Researcher: The target is a bacterial DUF4625 domain-containing protein.

Target sequence: MKTFKYLAIIVVTLMVTATSCSDDDDTHAFHLEKGIVLTAEVPEEFVHGNRYIITGTVALPNSCYFYYDQYEYLYDGTSRLIYPIVHVDDDVACADVFKEATFSIPVEALQKETYTFKFYQGEDAEGEAQFLILEVPVVE

Starting minibinder: SDEALLKMTKEQLIDKIREIIPQMAYNIAKAESGKVNPYAALYVLERQREELIRFIERLIELLEEEQQ

In silico complex, binder last:
């Protein structure tokens, strides 16, 4: 009988009951993009079970770009794909002012294999994603 | 990738599920604080939810195979 499967589904459903965001229905045009990571720093090693903060910077190419502490952290085997999410205003004039924002990602080192962190750095001319790749070995 | 998912052991799946849960809680807390863009927070939460579901469904498959 699939009792455990139904319990797990119930738990997932409860965890994803939407946080209802306040909708101010202004017609302010914007979109989200994967931000380009400029730098990233990771520890030399993780001790298994310990908690760490990995950090870096994301590009804000002009005054229409904003970073609000949101990032994708995707799991691919022993790798983690990291995409800071930037907000970009549409249909307005943008001042040509380059800035950076700092991102911080808490990580609990529960994986025993070496972590491979892949920080998004845009796409090449063929549309292939480029990454800054840093590895962190895990010790006991 | 789907190939990496199929190669994961139950222990590896459990570890990743345990990593995602506090990250979602942290993201929810940030959204509740009002200090983040709520549209960006929702976008990220949806991606986290999809990935969590993938890991849980795969873990359930492995557990069902053991019962056969």
């Amino acid at each position: 009988m699939k009792t455990f499967k139904y319990l797990a589904i119930i738990v997932v459903t409860l965890m994803v009951t939407a946080t209802s965001c306040s909708d101010d229905d202004d017609t302010h045009a914007f979109h989200l993009e994967k931000g380009i990571v400029l730098t990233a720093e990771v520890p030399e090693e993780f001790v298994h079970g310990n908690r760490y903060i990995i950090t870096g910077t994301v590009a804000l190419p002009n005054s229409c770009y904003f970073y609000y502490d949101q990032y994708e952290y995707l799991y691919d085997g022993t790798s983690r794909l990291i995409y800071p999410i930037v907000h970009v205003d549409d249909d307005v004039a943008c001042a040509d002012v380059f800035k950076e924002a700092t991102f911080s990602i808490p990580v609990e080192a529960l994986q025993k294999e070496t972590y491979t962190f892949k920080f998004y750095q845009g796409e090449d001319a063929e549309g292939e994603a480029q990454f800054l790749i840093l590895e962190v070995p895990v010790v006991e | 990738s789907d190939e990496a998912l199929l190669k994961m052991t139950k222990e590896q799946l459990i570890d990743k599920i345990r990593e995602i849960i506090p990250q979602m809680a942290y993201n929810i807390a940030k959204a509740e604080s009002g200090k983040v863009n709520p549209y960006a927070a929702l976008y990220v939460l949806e991606r986290q939810r999809e990935e969590l579901i993938r890991f849980i469904e795969r873990l359930i498959e492995l557990l069902e195979e053991e019962q056969q």

Modeller: Every structure and change in binding here is a computed prediction, not a measurement.

Researcher: What does I56L, in the binder's third helix, do?

Modeller: It gives about as good a predicted binder, so the starting design remains the incumbent. Neither isoleucine nor leucine keeps a steady hold on the target here, and the two are similar in size and chemistry.

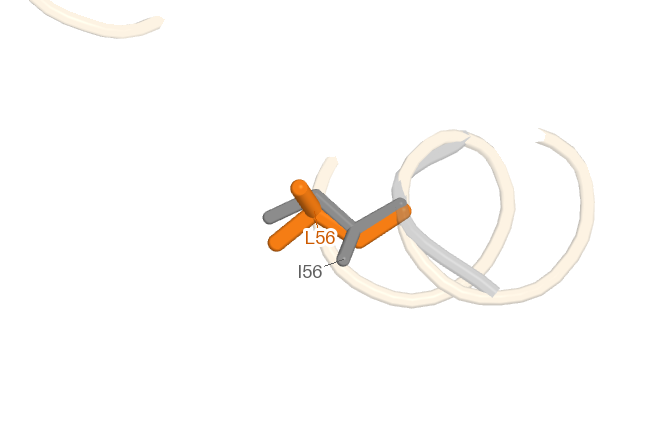
I56L is overlaid on the new pose, old side chain gray and new orange, with no target residue (blue in other close-ups) near enough to draw. Here and below, any dashes link polar atoms that lie close in one sampled model; the text goes by what most predictions agree on, which may be fewer bonds.

Researcher: And I60L, a turn further along?

Modeller: Predicted binding is essentially unchanged, and the incumbent stays. The isoleucine has no lasting partner, whereas leucine meets target K5, and binder Y39 picks up target D24. These added contacts bring no evident benefit.

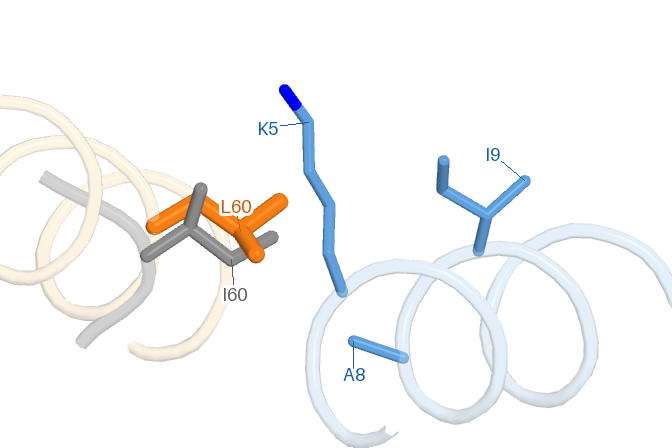
I60L is shown with target K5, A8 and I9.

Researcher: How does R18G in helix 2 fare?

Modeller: This variant is a better predicted binder and becomes the incumbent. Arginine lies against target L110, which glycine only grazes. Meanwhile binder E19 gains packing with target E108 and Y115, and binder P22 with E108, although binder E51 loses target L74. Removing a long side chain may let its neighbours settle closer.

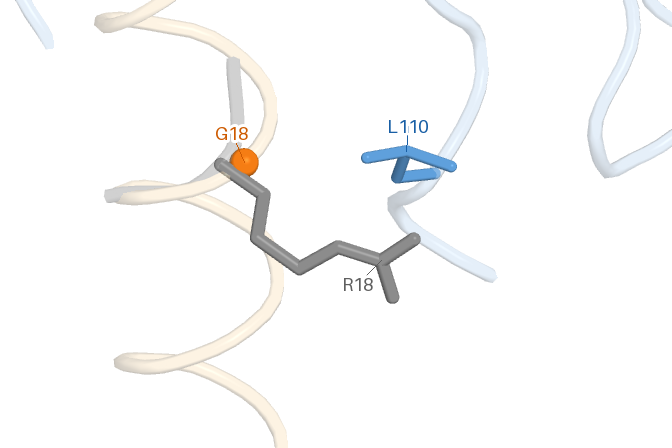
R18G appears beside target L110.

Researcher: What about I20F+A40H, in helices 2 and 3?

Modeller: The pair makes a far poorer predicted binder and is dropped. In the incumbent, I20 rests on target Y75, and binder A40 tucks against target L32 and Q70. The variant cannot be placed reliably, so its contacts are unknown. Larger rings could crowd either site, but neither mutation can be blamed individually.

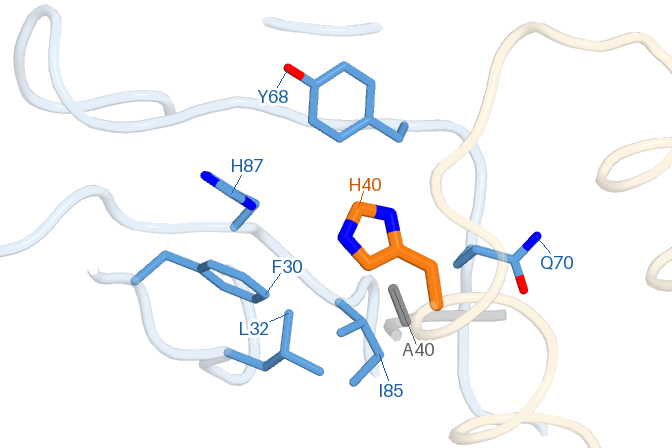
A40H is laid onto the earlier pose, among target F30, L32, Y68, Q70, I85 and H87.

Researcher: What happens with Q23D in helix 2?

Modeller: It is a poorer predicted binder, so glutamine stays. Glutamine hydrogen-bonds to the backbone of target P106, while aspartate bonds to target Y75 instead. Binder E19 also loses its packing with target E108 and Y115. Aspartate is shorter and lacks an amide donor, which may explain the lost backbone bond.

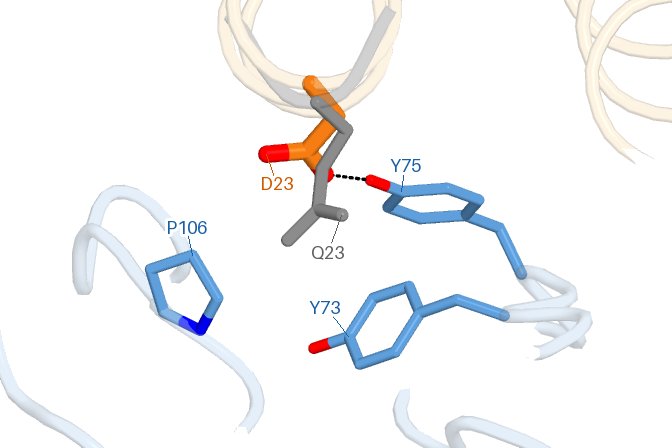
Q23D is overlaid on the new pose with target Y73, Y75 and P106.

Researcher: And E51Q in helix 3?

Modeller: As a predicted binder it is level with the incumbent, which stands. Glutamate leans on target Y75; glutamine touches target L74 and hydrogen-bonds to the backbone of target Y73 and Y75. The neutral amide fits this strand without a clear advantage.

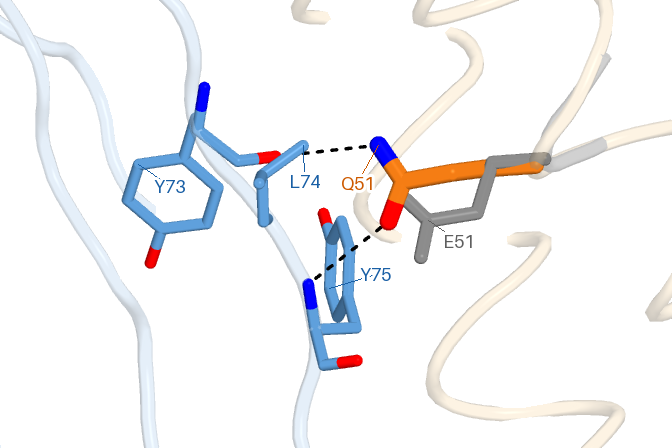
E51Q is overlaid on the new pose beside target Y73, L74 and Y75.

Researcher: What comes of R47K, in the same helix?

Modeller: The variant is neither a better nor a poorer predicted binder, and is not kept. Arginine forms a salt bridge with target E72, whereas lysine scarcely reaches it. That suggests the bridge contributes little, at least while a positive charge remains nearby.

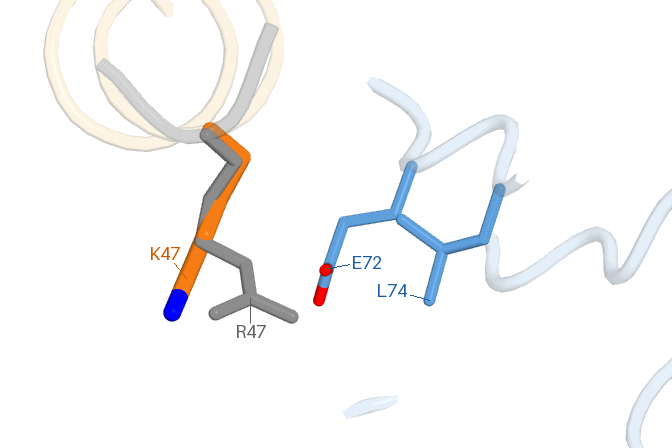
R47K is shown with target E72 and L74.

Researcher: What about S1Y, at the binder's N-terminus?

Modeller: That yields a poorer predicted binder, and serine is retained. The serine has no consistent target contact in the incumbent, and the variant's pose is uncertain, so the contacts do not explain the loss.

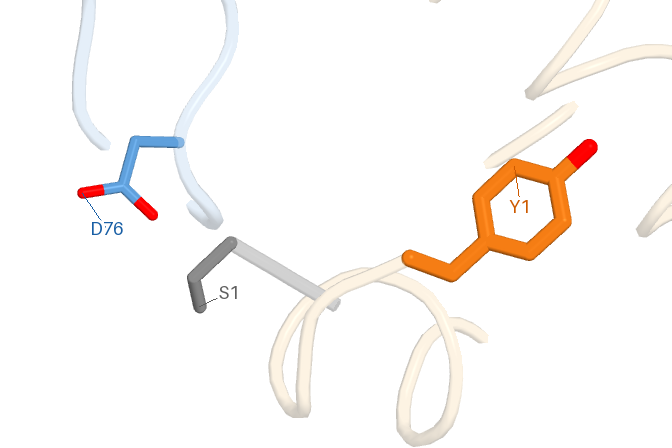
S1Y is laid onto the earlier pose near target D76.

Researcher: Back in helix 3, how does E51M do?

Modeller: Methionine makes it a poorer predicted binder and is set aside. It lies against target L74 as well as the Y75 that glutamate touches, and binder R47 gains packing with target E72. Since glutamine is tolerated, I infer that this position prefers a polar tip able to hydrogen-bond to the target's backbone.

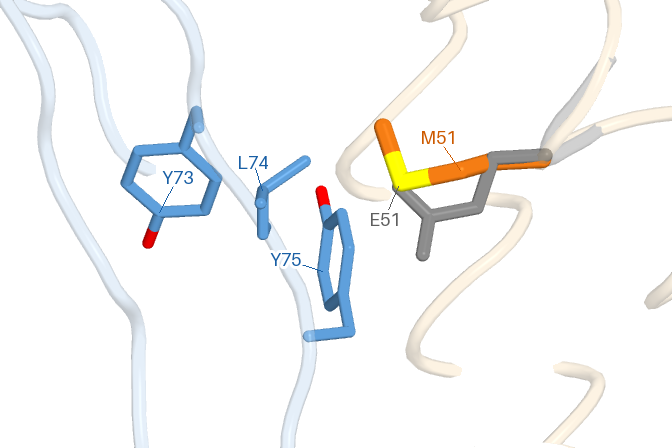
E51M is overlaid on the new pose with target Y73, L74 and Y75.

Researcher: And Y26L in helix 2?

Modeller: It is a comparable predicted binder, leaving the incumbent in place. Both side chains sit against target P106, so a nonpolar surface may be enough there. Binder E19 and P22 lose contact with target E108, while binder R47 gains packing with target E72.

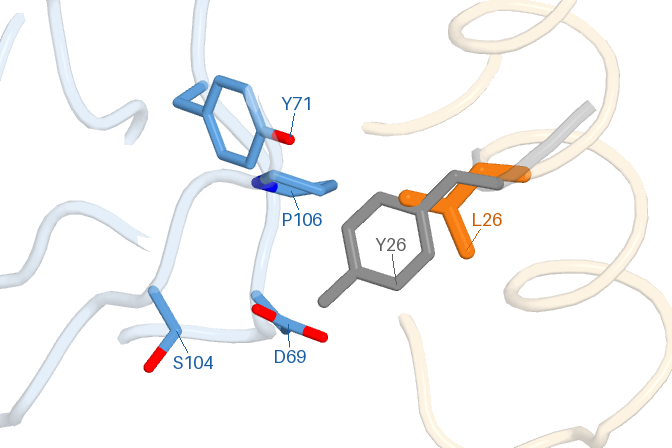
Y26L appears with target D69, Y71, S104 and P106.

Researcher: What does K16N do, earlier in that helix?

Modeller: It produces a far better predicted binder, the new incumbent. Lysine hydrogen-bonds to the backbone of target G77 but puts its positive charge close to target R80. Asparagine keeps the packing with target Y75 and hydrogen-bonds to R80 itself. Replacing repulsion with a hydrogen bond is the likely gain. Other contacts shift too, with binder Q23 moving its bond from target P106 to Y75.

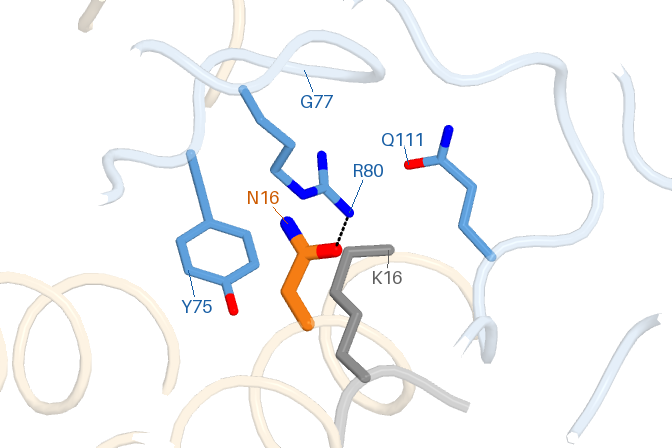
K16N is shown with target Y75, G77, R80 and Q111.

Researcher: How about D15P, next door?

Modeller: Predicted binding hardly moves, and the mutation is not carried forward. Aspartate contacts target L110, and proline contacts both L110 and Q111. Proline often disrupts helices because it lacks a backbone amide hydrogen, but no net cost appears here.

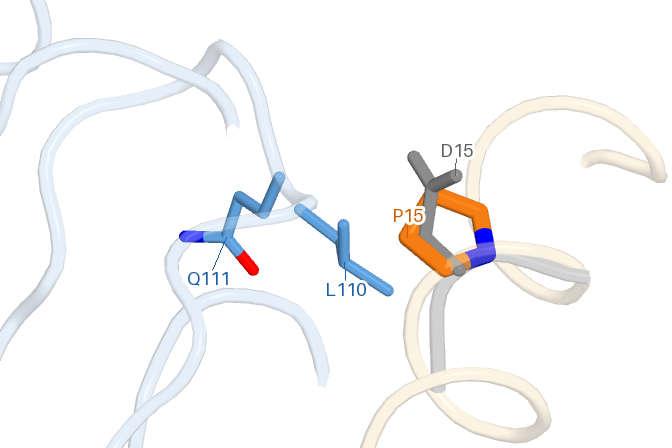
D15P is overlaid on the new pose beside target L110 and Q111.

Researcher: And P22F, further along helix 2?

Modeller: A better predicted binder results, and it takes over as incumbent. Proline only brushes target E108, while phenylalanine spreads across target R51, P106, V107 and E108. The ring probably covers an unused patch, including the nonpolar stems of the charged residues. Binder D15 also gains a salt bridge with target K112, and removing proline may help the helix.

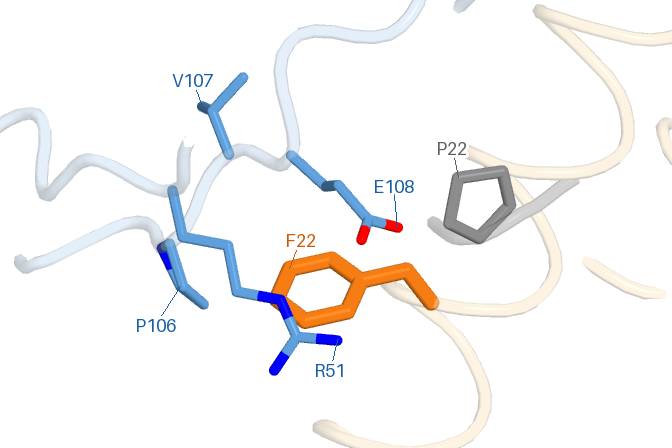
P22F appears among target R51, P106, V107 and E108.

Researcher: What is the effect of E19D, a turn back?

Modeller: The variant is a far poorer predicted binder and is discarded. Glutamate forms a salt bridge with target R80 and hydrogen-bonds to target Y115 and the backbone of L110 and Q111, while nestling among Y75, L110 and Y115. Aspartate retains only Y75 as a partner. The charge is the same, but one methylene less apparently leaves that network out of reach.

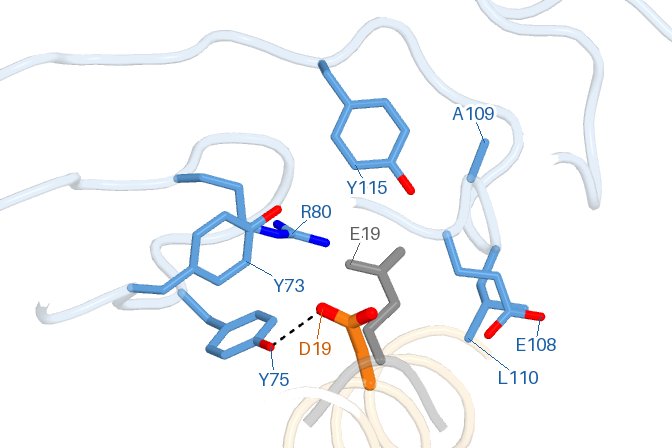
E19D is shown with target Y73, Y75, R80, E108, A109, L110 and Y115.

Researcher: What about D15E+A41L, in helices 2 and 3?

Modeller: Together they give much the same predicted binding, so neither is kept. Like aspartate, binder E15 touches target L110 and pairs with target K112, but it also nears the negative target E113. Alanine at 41 just skims target Q70, and leucine finds no regular partner. The mutations could each be neutral or could offset one another.

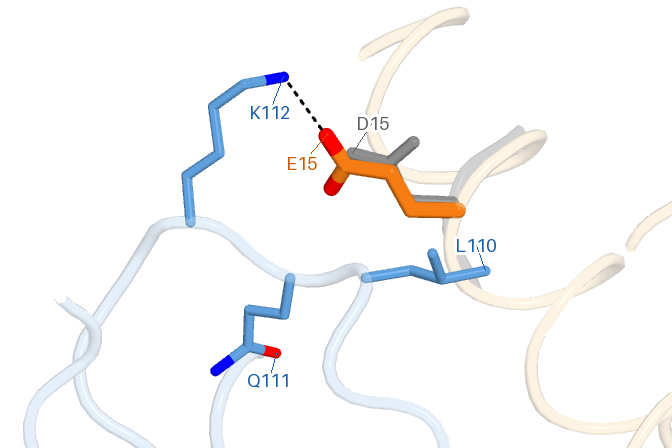
D15E appears with target L110, Q111 and K112.

Researcher: How does E51Q fare on this incumbent?

Modeller: It is again an equivalent predicted binder, and the incumbent holds. Both glutamate and glutamine now lie against target Y75 and hydrogen-bond to its backbone, although only glutamate touches target L74. The charge seems dispensable.

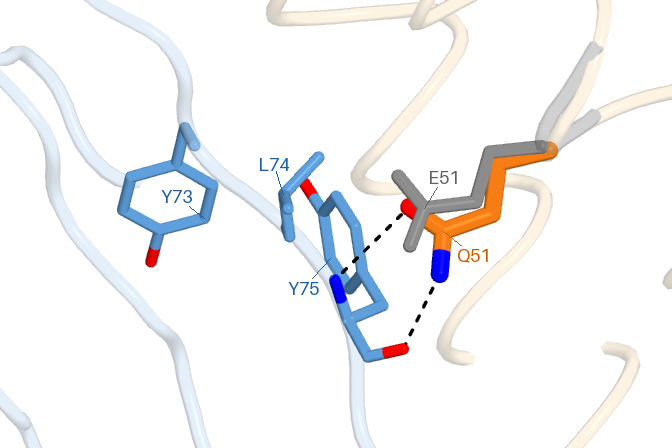
E51Q is overlaid on this variant's pose with target Y73, L74 and Y75.

Researcher: And Q23W in helix 2?

Modeller: Tryptophan gives a far poorer predicted binder and is rejected. Glutamine touches target Y73 and hydrogen-bonds to target Y71 and the P106 backbone. Tryptophan presses against target Y71, Y73, I105 and P106 but makes neither bond, and binder E19 loses its bond to the target's L110 backbone. Taken with Q23D, this suggests the site needs glutamine's size and amide.

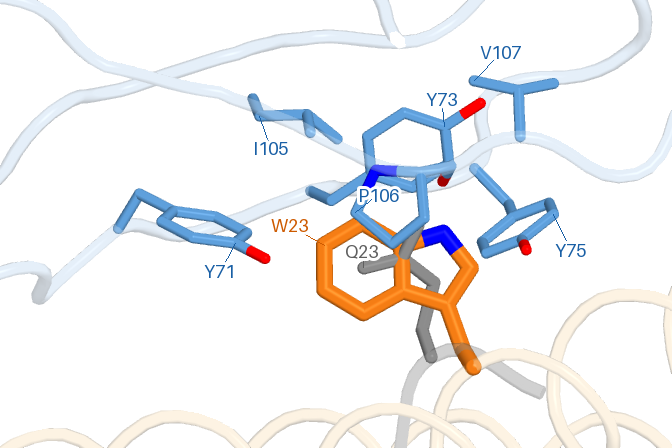
Q23W is shown among target Y71, Y73, Y75, I105, P106 and V107.

Researcher: What happens with N37P+E51Q, in the loop before helix 3 and the helix itself?

Modeller: This is a better predicted binder and becomes the incumbent. Proline keeps asparagine's contact with target Y68 but gives up its hydrogen bond to target H87. Binder Q51 stays against target Y75, bonding to the backbone of target Y73 instead. Binder M8, Q23 and Y26 gain packing with target Y75, P106 and I53, respectively. Because E51Q alone changes little on the same incumbent, the gain seems to need proline, perhaps to stiffen the loop, though it may need both mutations.

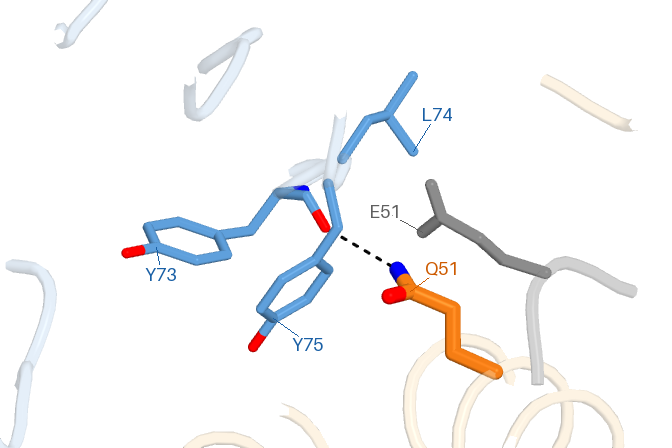
E51Q, from N37P+E51Q, appears with target Y73, L74 and Y75.

Researcher: Which design is best overall?

Modeller: The one carrying K16N+R18G+P22F+N37P+E51Q. It is a far better predicted binder than the start, with a confidently modelled interface.

Final sequence: SDEALLKMTKEQLIDNIGEIIFQMAYNIAKAESGKVPPYAALYVLERQREQLIRFIERLIELLEEEQQ

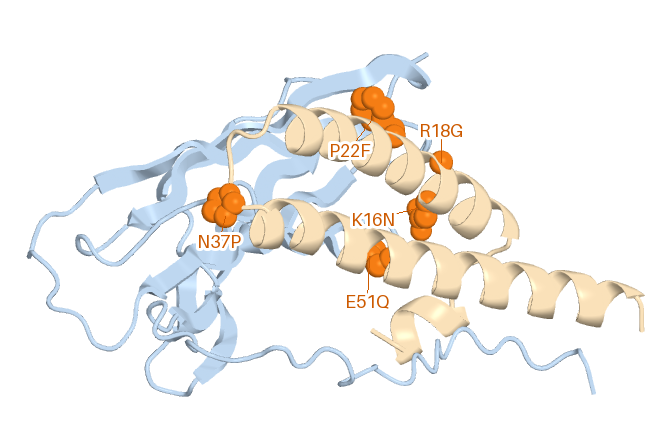
The final complex shows the target in pale blue and the binder in pale orange, with mutated side chains as orange spheres.

Researcher: What does this target want from a binder?

Modeller: The predictions favor precisely placed polar groups on binder helix 2: glutamate at 19 reaching target R80 and Y115, neutral asparagine at 16 beside R80, and glutamine at 23 bonding to target Y71 and the P106 backbone. They also favor glycine over arginine at 18 and an aromatic ring at 22 over target P106 to E108. Tyrosine or leucine serves at 26.

Further along the binder, they favor proline at 37 against target Y68, together with polar glutamine at 51 by the target's strand backbone. Binder I20 and F55 cover target Y75, and binder Y39 and Y43 cover target L32 and Q70, though no variant isolates their contributions.

The predictions argue against a positive charge near target R80, a shorter acid at binder position 19, aspartate or tryptophan at 23, methionine at 51, tyrosine at 1, and enlarging 20 and 40 together. They favor added packing where it covers unused surface, but not where it displaces well-placed hydrogen bonds.